# Side-chain swaps in a minibinder against a bacterial deoxynucleoside kinase domain

The starting design was a helical minibinder of 74 residues that lay with its first two helices against a bacterial deoxynucleoside kinase domain-containing protein.

Target sequence: MRCVFVGLEYSGKSTLIDLLTAYYRQRSLRVHGDDHFTIPDSTLSPESRAAYVDYPNDVKERLQRMQLQYHVEVMRNYDHVMIAGWHIEEAIYSEMYGEDPENPYYPRYAYRHQRLYEVQVLESRLPDVVLIHVTASDDKIRARMAEQPHQYPIIKSDDVPELRQRFAAEVDKSLFTHKGLLVEIDTTDSTPQQSLDELLGKTEPLITQGELALRHLPVPEGPYDVVYENGERRMVPKSE

Starting binder: SEKLLLFALALEYLAFQLQNYGVGDEAVERLVAAAKQFSPDEKKEARKILDDFMEKYKDDPKVVKQAKYIKSFA

Co-folded model of the target and the binder:
Amino acid sequence: MRCVFVGLEYSGKSTLIDLLTAYYRQRSLRVHGDDHFTIPDSTLSPESRAAYVDYPNDVKERLQRMQLQYHVEVMRNYDHVMIAGWHIEEAIYSEMYGEDPENPYYPRYAYRHQRLYEVQVLESRLPDVVLIHVTASDDKIRARMAEQPHQYPIIKSDDVPELRQRFAAEVDKSLFTHKGLLVEIDTTDSTPQQSLDELLGKTEPLITQGELALRHLPVPEGPYDVVYENGERRMVPKSE
Amino acid sequence: SEKLLLFALALEYLAFQLQNYGVGDEAVERLVAAAKQFSPDEKKEARKILDDFMEKYKDDPKVVKQAKYIKSFA
Repeated sequence: MRCVFVGLEYSGKSTLIDLLTAYYRQRSLRVHGDDHFTIPDSTLSPESRAAYVDYPNDVKERLQRMQLQYHVEVMRNYDHVMIAGWHIEEAIYSEMYGEDPENPYYPRYAYRHQRLYEVQVLESRLPDVVLIHVTASDDKIRARMAEQPHQYPIIKSDDVPELRQRFAAEVDKSLFTHKGLLVEIDTTDSTPQQSLDELLGKTEPLITQGELALRHLPVPEGPYDVVYENGERRMVPKSE
Repeated sequence: SEKLLLFALALEYLAFQLQNYGVGDEAVERLVAAAKQFSPDEKKEARKILDDFMEKYKDDPKVVKQAKYIKSFA
């Protein structure tokens, strides 16, 4: 399944991504994951990720735009992929916190008309992406913020009700929503495993029977070779 | 059998990936692995499934090419 996870910080989104990743790996499926906050995956050193806070805002905005495009290509190249946030969260957090001295991560989202391009053009390149909106109650989010504060916190406790409304509005604009490819997961009163079971159950009717069947086919032996034929990337089993 | 049903369904998944994204390496790898592990009787049925699949997608050379590749292991 190609999917995009969106939701307020502390909604349980990262835990679900980790559990779905493990679910696919236990079935020997190749899975890729990437976060909206970082230039693709773990290729940045911890020092470079920390230094991003101090980058000029025009550099941050440039990198943000490039990453939104890069994630389209990642989602096209991997049939089992999980992207966190993508254009939806970048737009929300940049509008709420862009160039805020108290939240130094997000650049100004100065080009609101580019939202139409991101929804109508970028999403249209991904005909089967499932949009997963992860939520929790305001009290649950605030409790999680207090118990385990993130190293790079984004949201303010007082903004939770407004952020909830902004997430609902942006989710409603998505082509994935209008195609019926939206899943809502409320983690308020669920264990992590209960939330994964709900996610798997709600996504099953949205994916093809062929994708479900793939999860039950035999695992190939040995590592794969990557070959390029006429500019097309192909992974093939190694010859014996 | 259940194995042959899963094989046929996964072929339709391969066609979808090839037609919409131009990718299919993981599906091909798993279909090849299944074809290798079939019994002689199951391989005979798998070859029939692949022939019917190739007829269904006869106008799509990318799909037919991969189906022929998979069939070479059945």

All structures and binding effects here were computed with a model rather than measured.

On binder helix 1, L6, L9 and A10 met the target's Q209 to L217 stretch, Y13 spanned target D79 and L214, and Y21 nestled among target R2, R76 and L126 to D128. On helix 2, binder R30 hydrogen-bonded to the target backbone, while binder A33 and A34 lay against target P218.

## Helix 1 and the adjoining loop

The first mutant, A10D/Y13F, changed an alanine resting on target L217 and a tyrosine that hydrogen-bonded to target D79 and touched G210, E211 and L214. It was predicted to bind far worse than the start and could not be placed reliably. Putting a carboxylate beside a leucine, removing the tyrosine hydroxyl, or both may have been responsible.

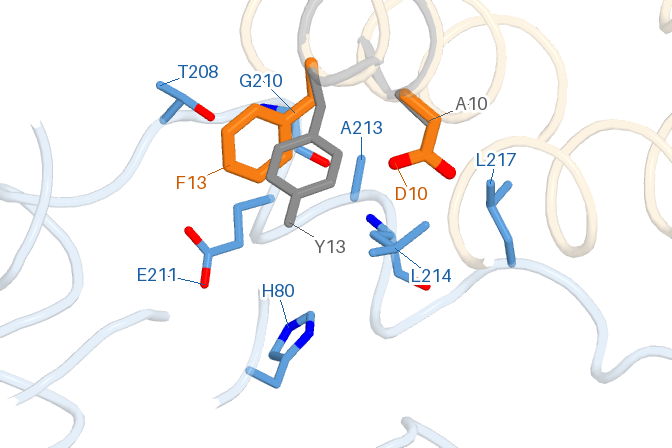
A10D/Y13F is overlaid on the earlier pose near target L214 and L217, with old side chains gray, new ones orange and target residues blue. Each close-up shows one of several predicted models, with close polar atoms joined by dashes; some don't hold up in repeat predictions, and the text doesn't count them.

V23N replaced a loop valine that grazed target R2, R76 and N77. Predicted affinity was essentially unchanged, and the swap was set aside. The asparagine only brushed target R76, N77 and D79, apparently trading one marginal contact for another.

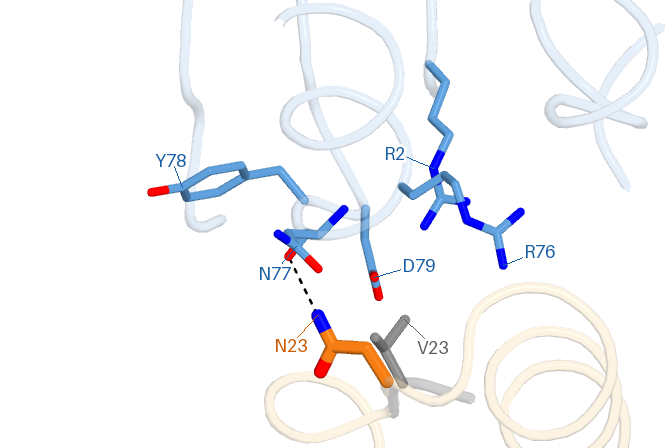
V23N is shown beside target R76, N77 and D79.

In L9K/Q19R/D25F, the leucine had rested on target Q209 and A213, the glutamine had no lasting partner, and the aspartate skimmed target R30. The modelled interaction got weaker. The lysine kept only target A213, and neither of the other new residues engaged. Poorer nonpolar packing at position 9 was a plausible cause.

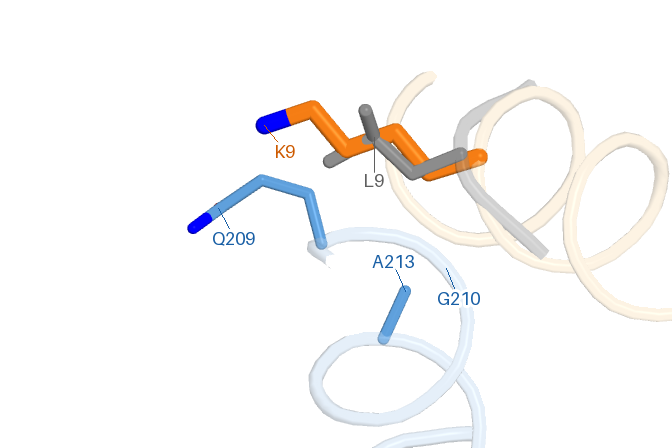
L9K is shown with target Q209, G210 and A213.

L9K/Y21H changed that leucine along with the tyrosine that hydrogen-bonded to both the side chain and backbone of target D128. Predicted affinity was lower. This time the lysine kept only target Q209. The histidine bonded to target R2 and D128 but missed L126 and the D128 backbone, perhaps because of its shorter reach.

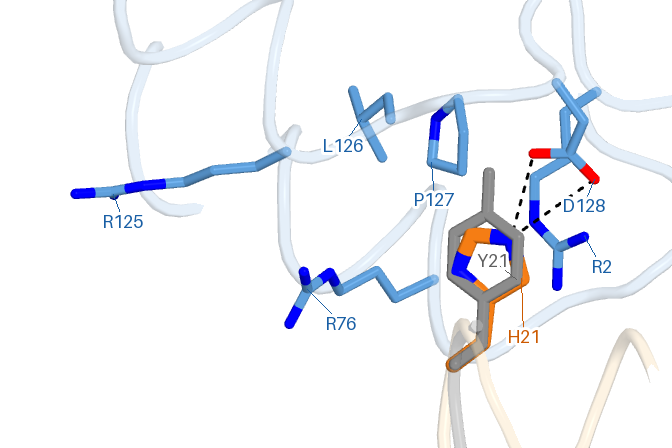
Y21H is shown among target R2, R76, P127 and D128.

Y21H/K65L paired the same tyrosine swap with one at a helix 4 lysine that had no regular target contact. It was predicted to bind worse. The histidine again missed target L126 and the D128 backbone, and binder N20 came off target P127. With L9 intact, the missing tyrosine was the likelier explanation.

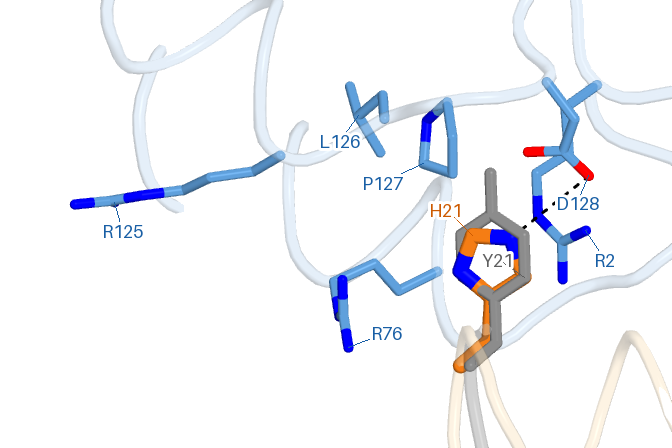
Y21H is shown near target R76 and L126 to D128.

V23N/A67G/Y69F combined the swap of the loosely touching loop valine with two at helix 4 residues that did not engage the target. The modelled interaction got stronger, making this the best design so far. The asparagine now bonded to the backbone of target R76, the phenylalanine grazed target R234, M235 and P237, and binder D25 gained a salt bridge to target R233. Since V23N alone had made no clear difference, the gain probably required one or both helix 4 swaps.

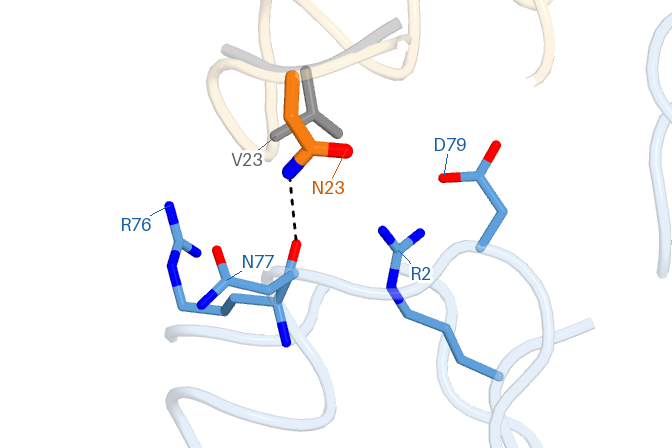
V23N is shown with target R2, R76, N77 and D79.

## The aromatic positions and helix 2

With those three swaps carried forward, Y13H/Y21K replaced the tyrosines bonded to target D79 and D128. Predicted affinity was far lower, and no dependable binding arrangement emerged. Each tyrosine had supplied both a broad ring and hydrogen bonding, which a smaller ring and a flexible cation probably could not reproduce.

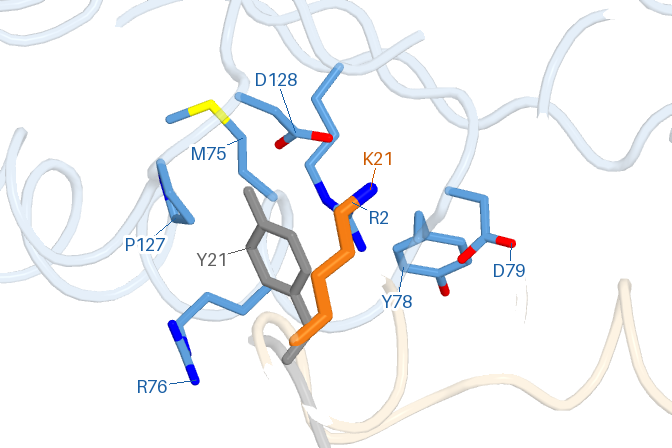
Y21K is overlaid on the earlier pose near target R2, R76 and D128.

F69L changed only the phenylalanine that lightly touched target R234, M235 and P237. The mutant was predicted to bind worse. Leucine made no persistent contact, and binder E29 lost target Y224. The ring may have helped seat the target's C-terminal tail or supported the binder's fold, though such faint contacts explained little.

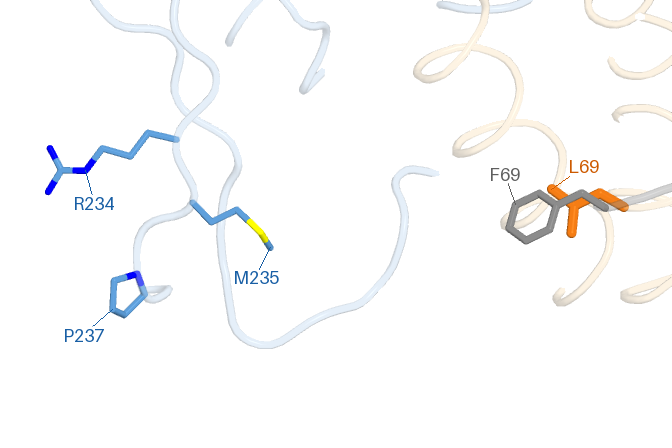
F69L is shown with target R234, M235 and P237.

A10W/N20E altered the alanine against target L217 and an asparagine that touched target P127 and bonded through its backbone to target R76. The modelled interaction got much weaker. The glutamate preserved the asparagine's contacts, but the tryptophan lay on target L214, V219 and P220 in a shifted pose, with binder L6 off target A213 and binder L9 off target Q209. The large ring probably levered helix 1 out of place.

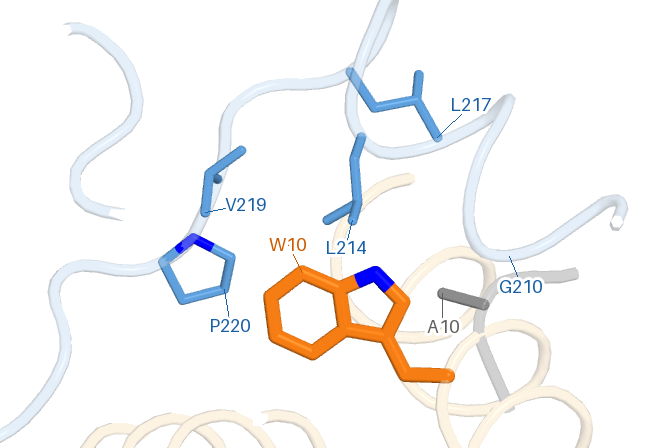
A10W is shown with target L214, L217, V219 and P220.

Y21R/R30W/A34W replaced the tyrosine at target D128, an arginine bonded to the target backbone at R27, S28, L214 and L217, and an alanine on target P218. It was predicted to bind far worse, with no trustworthy placement. Lost hydrogen bonds and added bulk were both plausible causes, but their shares could not be separated.

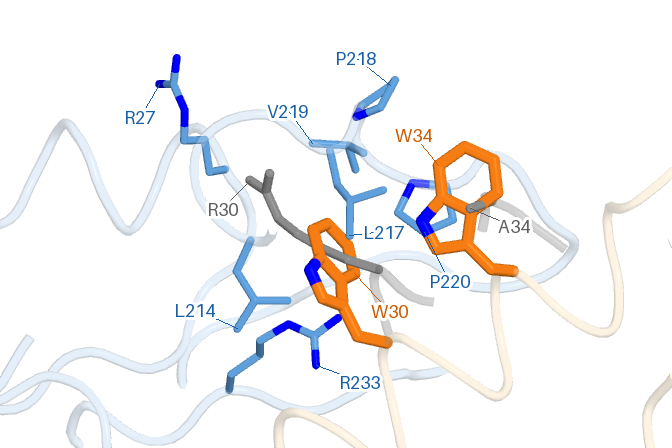
R30W/A34W is overlaid on the earlier pose near target L214, L217 and P218.

In D25P/E29D, the aspartate had paired with target R233, while the glutamate paired with target R30 and touched P220, Y224 and M235. Predicted affinity stayed about level, and neither swap was kept. The proline's backbone bonded to target R30, and the shorter acid retained the salt bridge there. Binder E26 gained contact with target D79 as binder Y13 lost its bond to it, so gains may have offset losses.

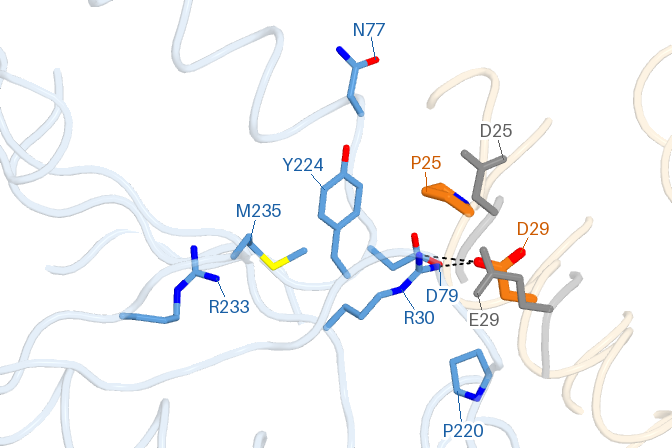
D25P/E29D is shown with target R30, P220, R233 and M235.

## Around target D79 and L214

Q17K changed a glutamine that hydrogen-bonded to target R2 and leaned on D79. The mutant was predicted to bind better and became the best design so far. The lysine formed a salt bridge with target D79, and binder Y13 picked up a bond to target R2. These gains apparently outweighed placing a positive charge near that arginine.

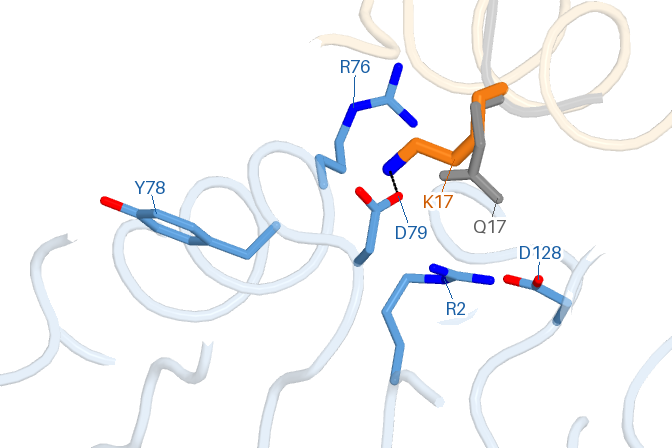
Q17K is shown with target R2 and D79.

K17H/R30K replaced that newly adopted lysine and the arginine bonded to the target backbone at R27, S28 and L217. The modelled interaction got far weaker. Histidine bonded to target R2 but made no salt bridge, the lysine at position 30 missed target S28, and binder Y13 lost its bonds to target R2 and D79. Two polar networks seemed to have thinned at once.

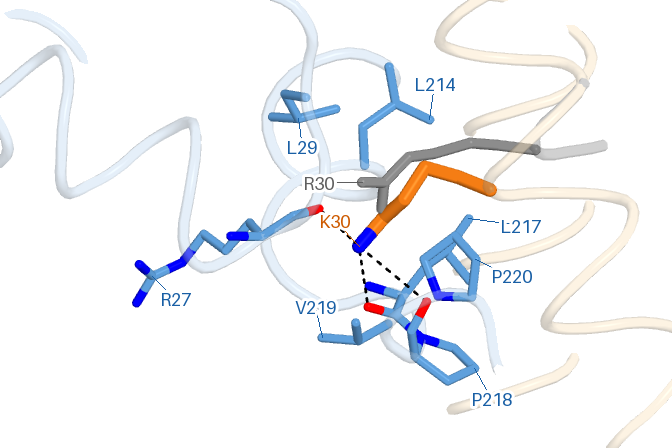
Binder R30K is shown with target R27, L214 and L217.

L9V/A10L/K17R changed the leucine on target Q209 and A213, the alanine on target L217 and the lysine paired with target D79. Predicted affinity was lower. Arginine preserved the salt bridge, valine touched target Q209 and G210, and the new leucine met target L214 and L217. Because the charge pair survived, altered packing at positions 9 and 10 was a reasonable suspect.

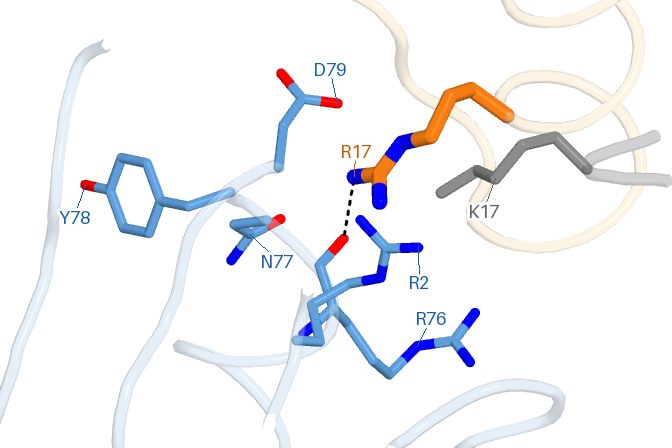
K17R is shown with target R2, R76 and D79.

A10F/E26D replaced the alanine on target L217 and a glutamate that bonded to the backbone of target R30, close to target D79. It was predicted to bind much worse. The aspartate formed a salt bridge with target R30 and the phenylalanine met target L214, but the binder shifted, shedding contacts with target Q209, G210 and H216. As with tryptophan, the ring was probably too bulky.

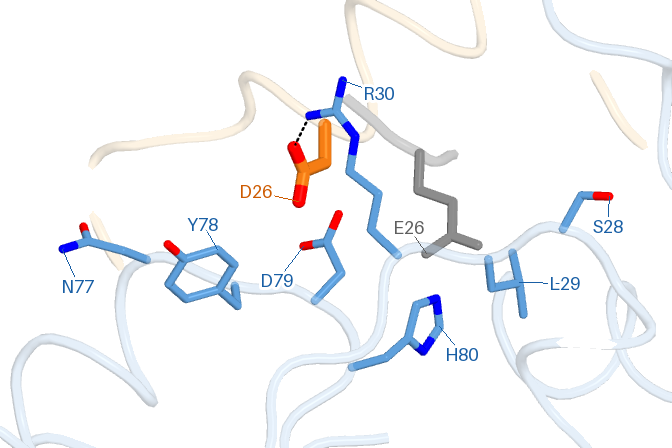
E26D is shown with target R30, D79 and H80.

A10I/E29Q changed the same alanine and the glutamate salt-bridged to target R30. The modelled interaction got weaker. Isoleucine touched target A213, L214 and L217, but binder L31 lost target L217, and the glutamine traded the salt bridge for contact with target M235. Crowding, the lost charge or both could have accounted for it.

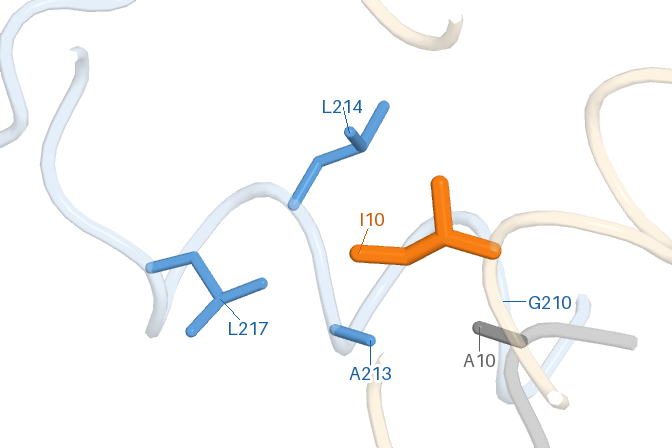
A10I is shown with target A213, L214 and L217.

A10S/G24A swapped the alanine on target L217 and a loop glycine with no consistent partner. Predicted affinity was higher, and both swaps joined the best design so far. Serine lay against target L214 and hydrogen-bonded to its backbone, while the new alanine stayed unengaged. Binder K17 also gained a bond to the backbone of target Y78. Serine plausibly added a bond without crowding, although a stiffer loop may have contributed too.

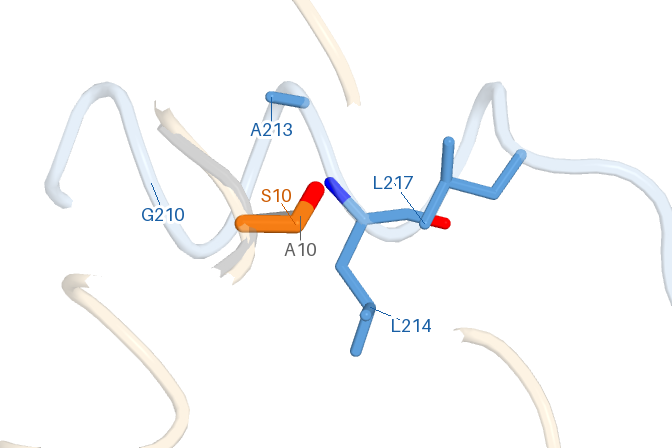
A10S is shown with target A213, L214 and L217.

L9V/N20V/A27N changed the leucine on target A213, the asparagine on target P127, and an alanine that touched target L214 and bonded through its backbone to target D79. Predicted affinity was much lower. The valines met target Q209 and P127, respectively, and the new asparagine kept target L214 but not the D79 bond. Binder S10 lost its hold on target L214, suggesting that the larger residue at position 27 disturbed this shared patch.

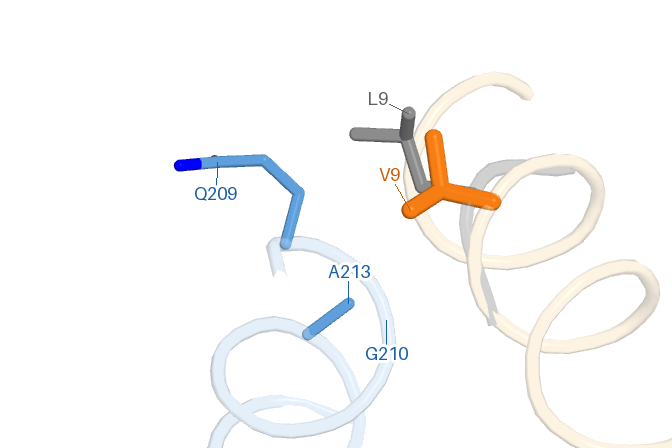
L9V is shown with target Q209, G210 and A213.

## The interface as a whole

The best design overall carried A10S/Q17K/V23N/G24A/A67G/Y69F. It was predicted to bind far better than the start, with a confidently modelled interface.

Final binder: SEKLLLFALSLEYLAFKLQNYGNADEAVERLVAAAKQFSPDEKKEARKILDDFMEKYKDDPKVVKQGKFIKSFA

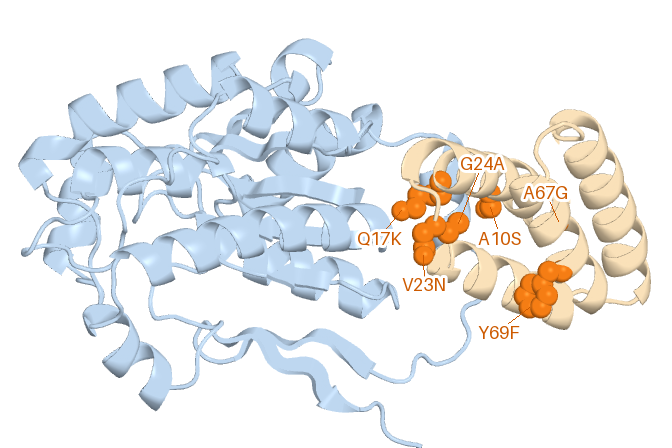
The final complex is shown with the target pale blue, the binder pale orange and side chains that differ from the start as orange spheres.

The predictions favored tyrosines at binder positions 13 and 21, combining ring packing with hydrogen bonds to target D79 and D128. They also favored lysine at binder 17 to pair with target D79, an acid at binder 29 to pair with target R30, and arginine at binder 30 to bond to the target backbone. Against target A213 to P218, the preferred binder residues were leucine at 9 and small side chains at 10, 27 and 34, with serine at 10 in the best design. At the binder's periphery, phenylalanine fared better than leucine at 69.

Most swaps came in groups, so the evidence on single positions was largely circumstantial. Within that limit, the predictions argued against bulk or negative charge at binder position 10, lysine or valine at 9, replacing either interface tyrosine, and giving up the binder's K17 and R30 together.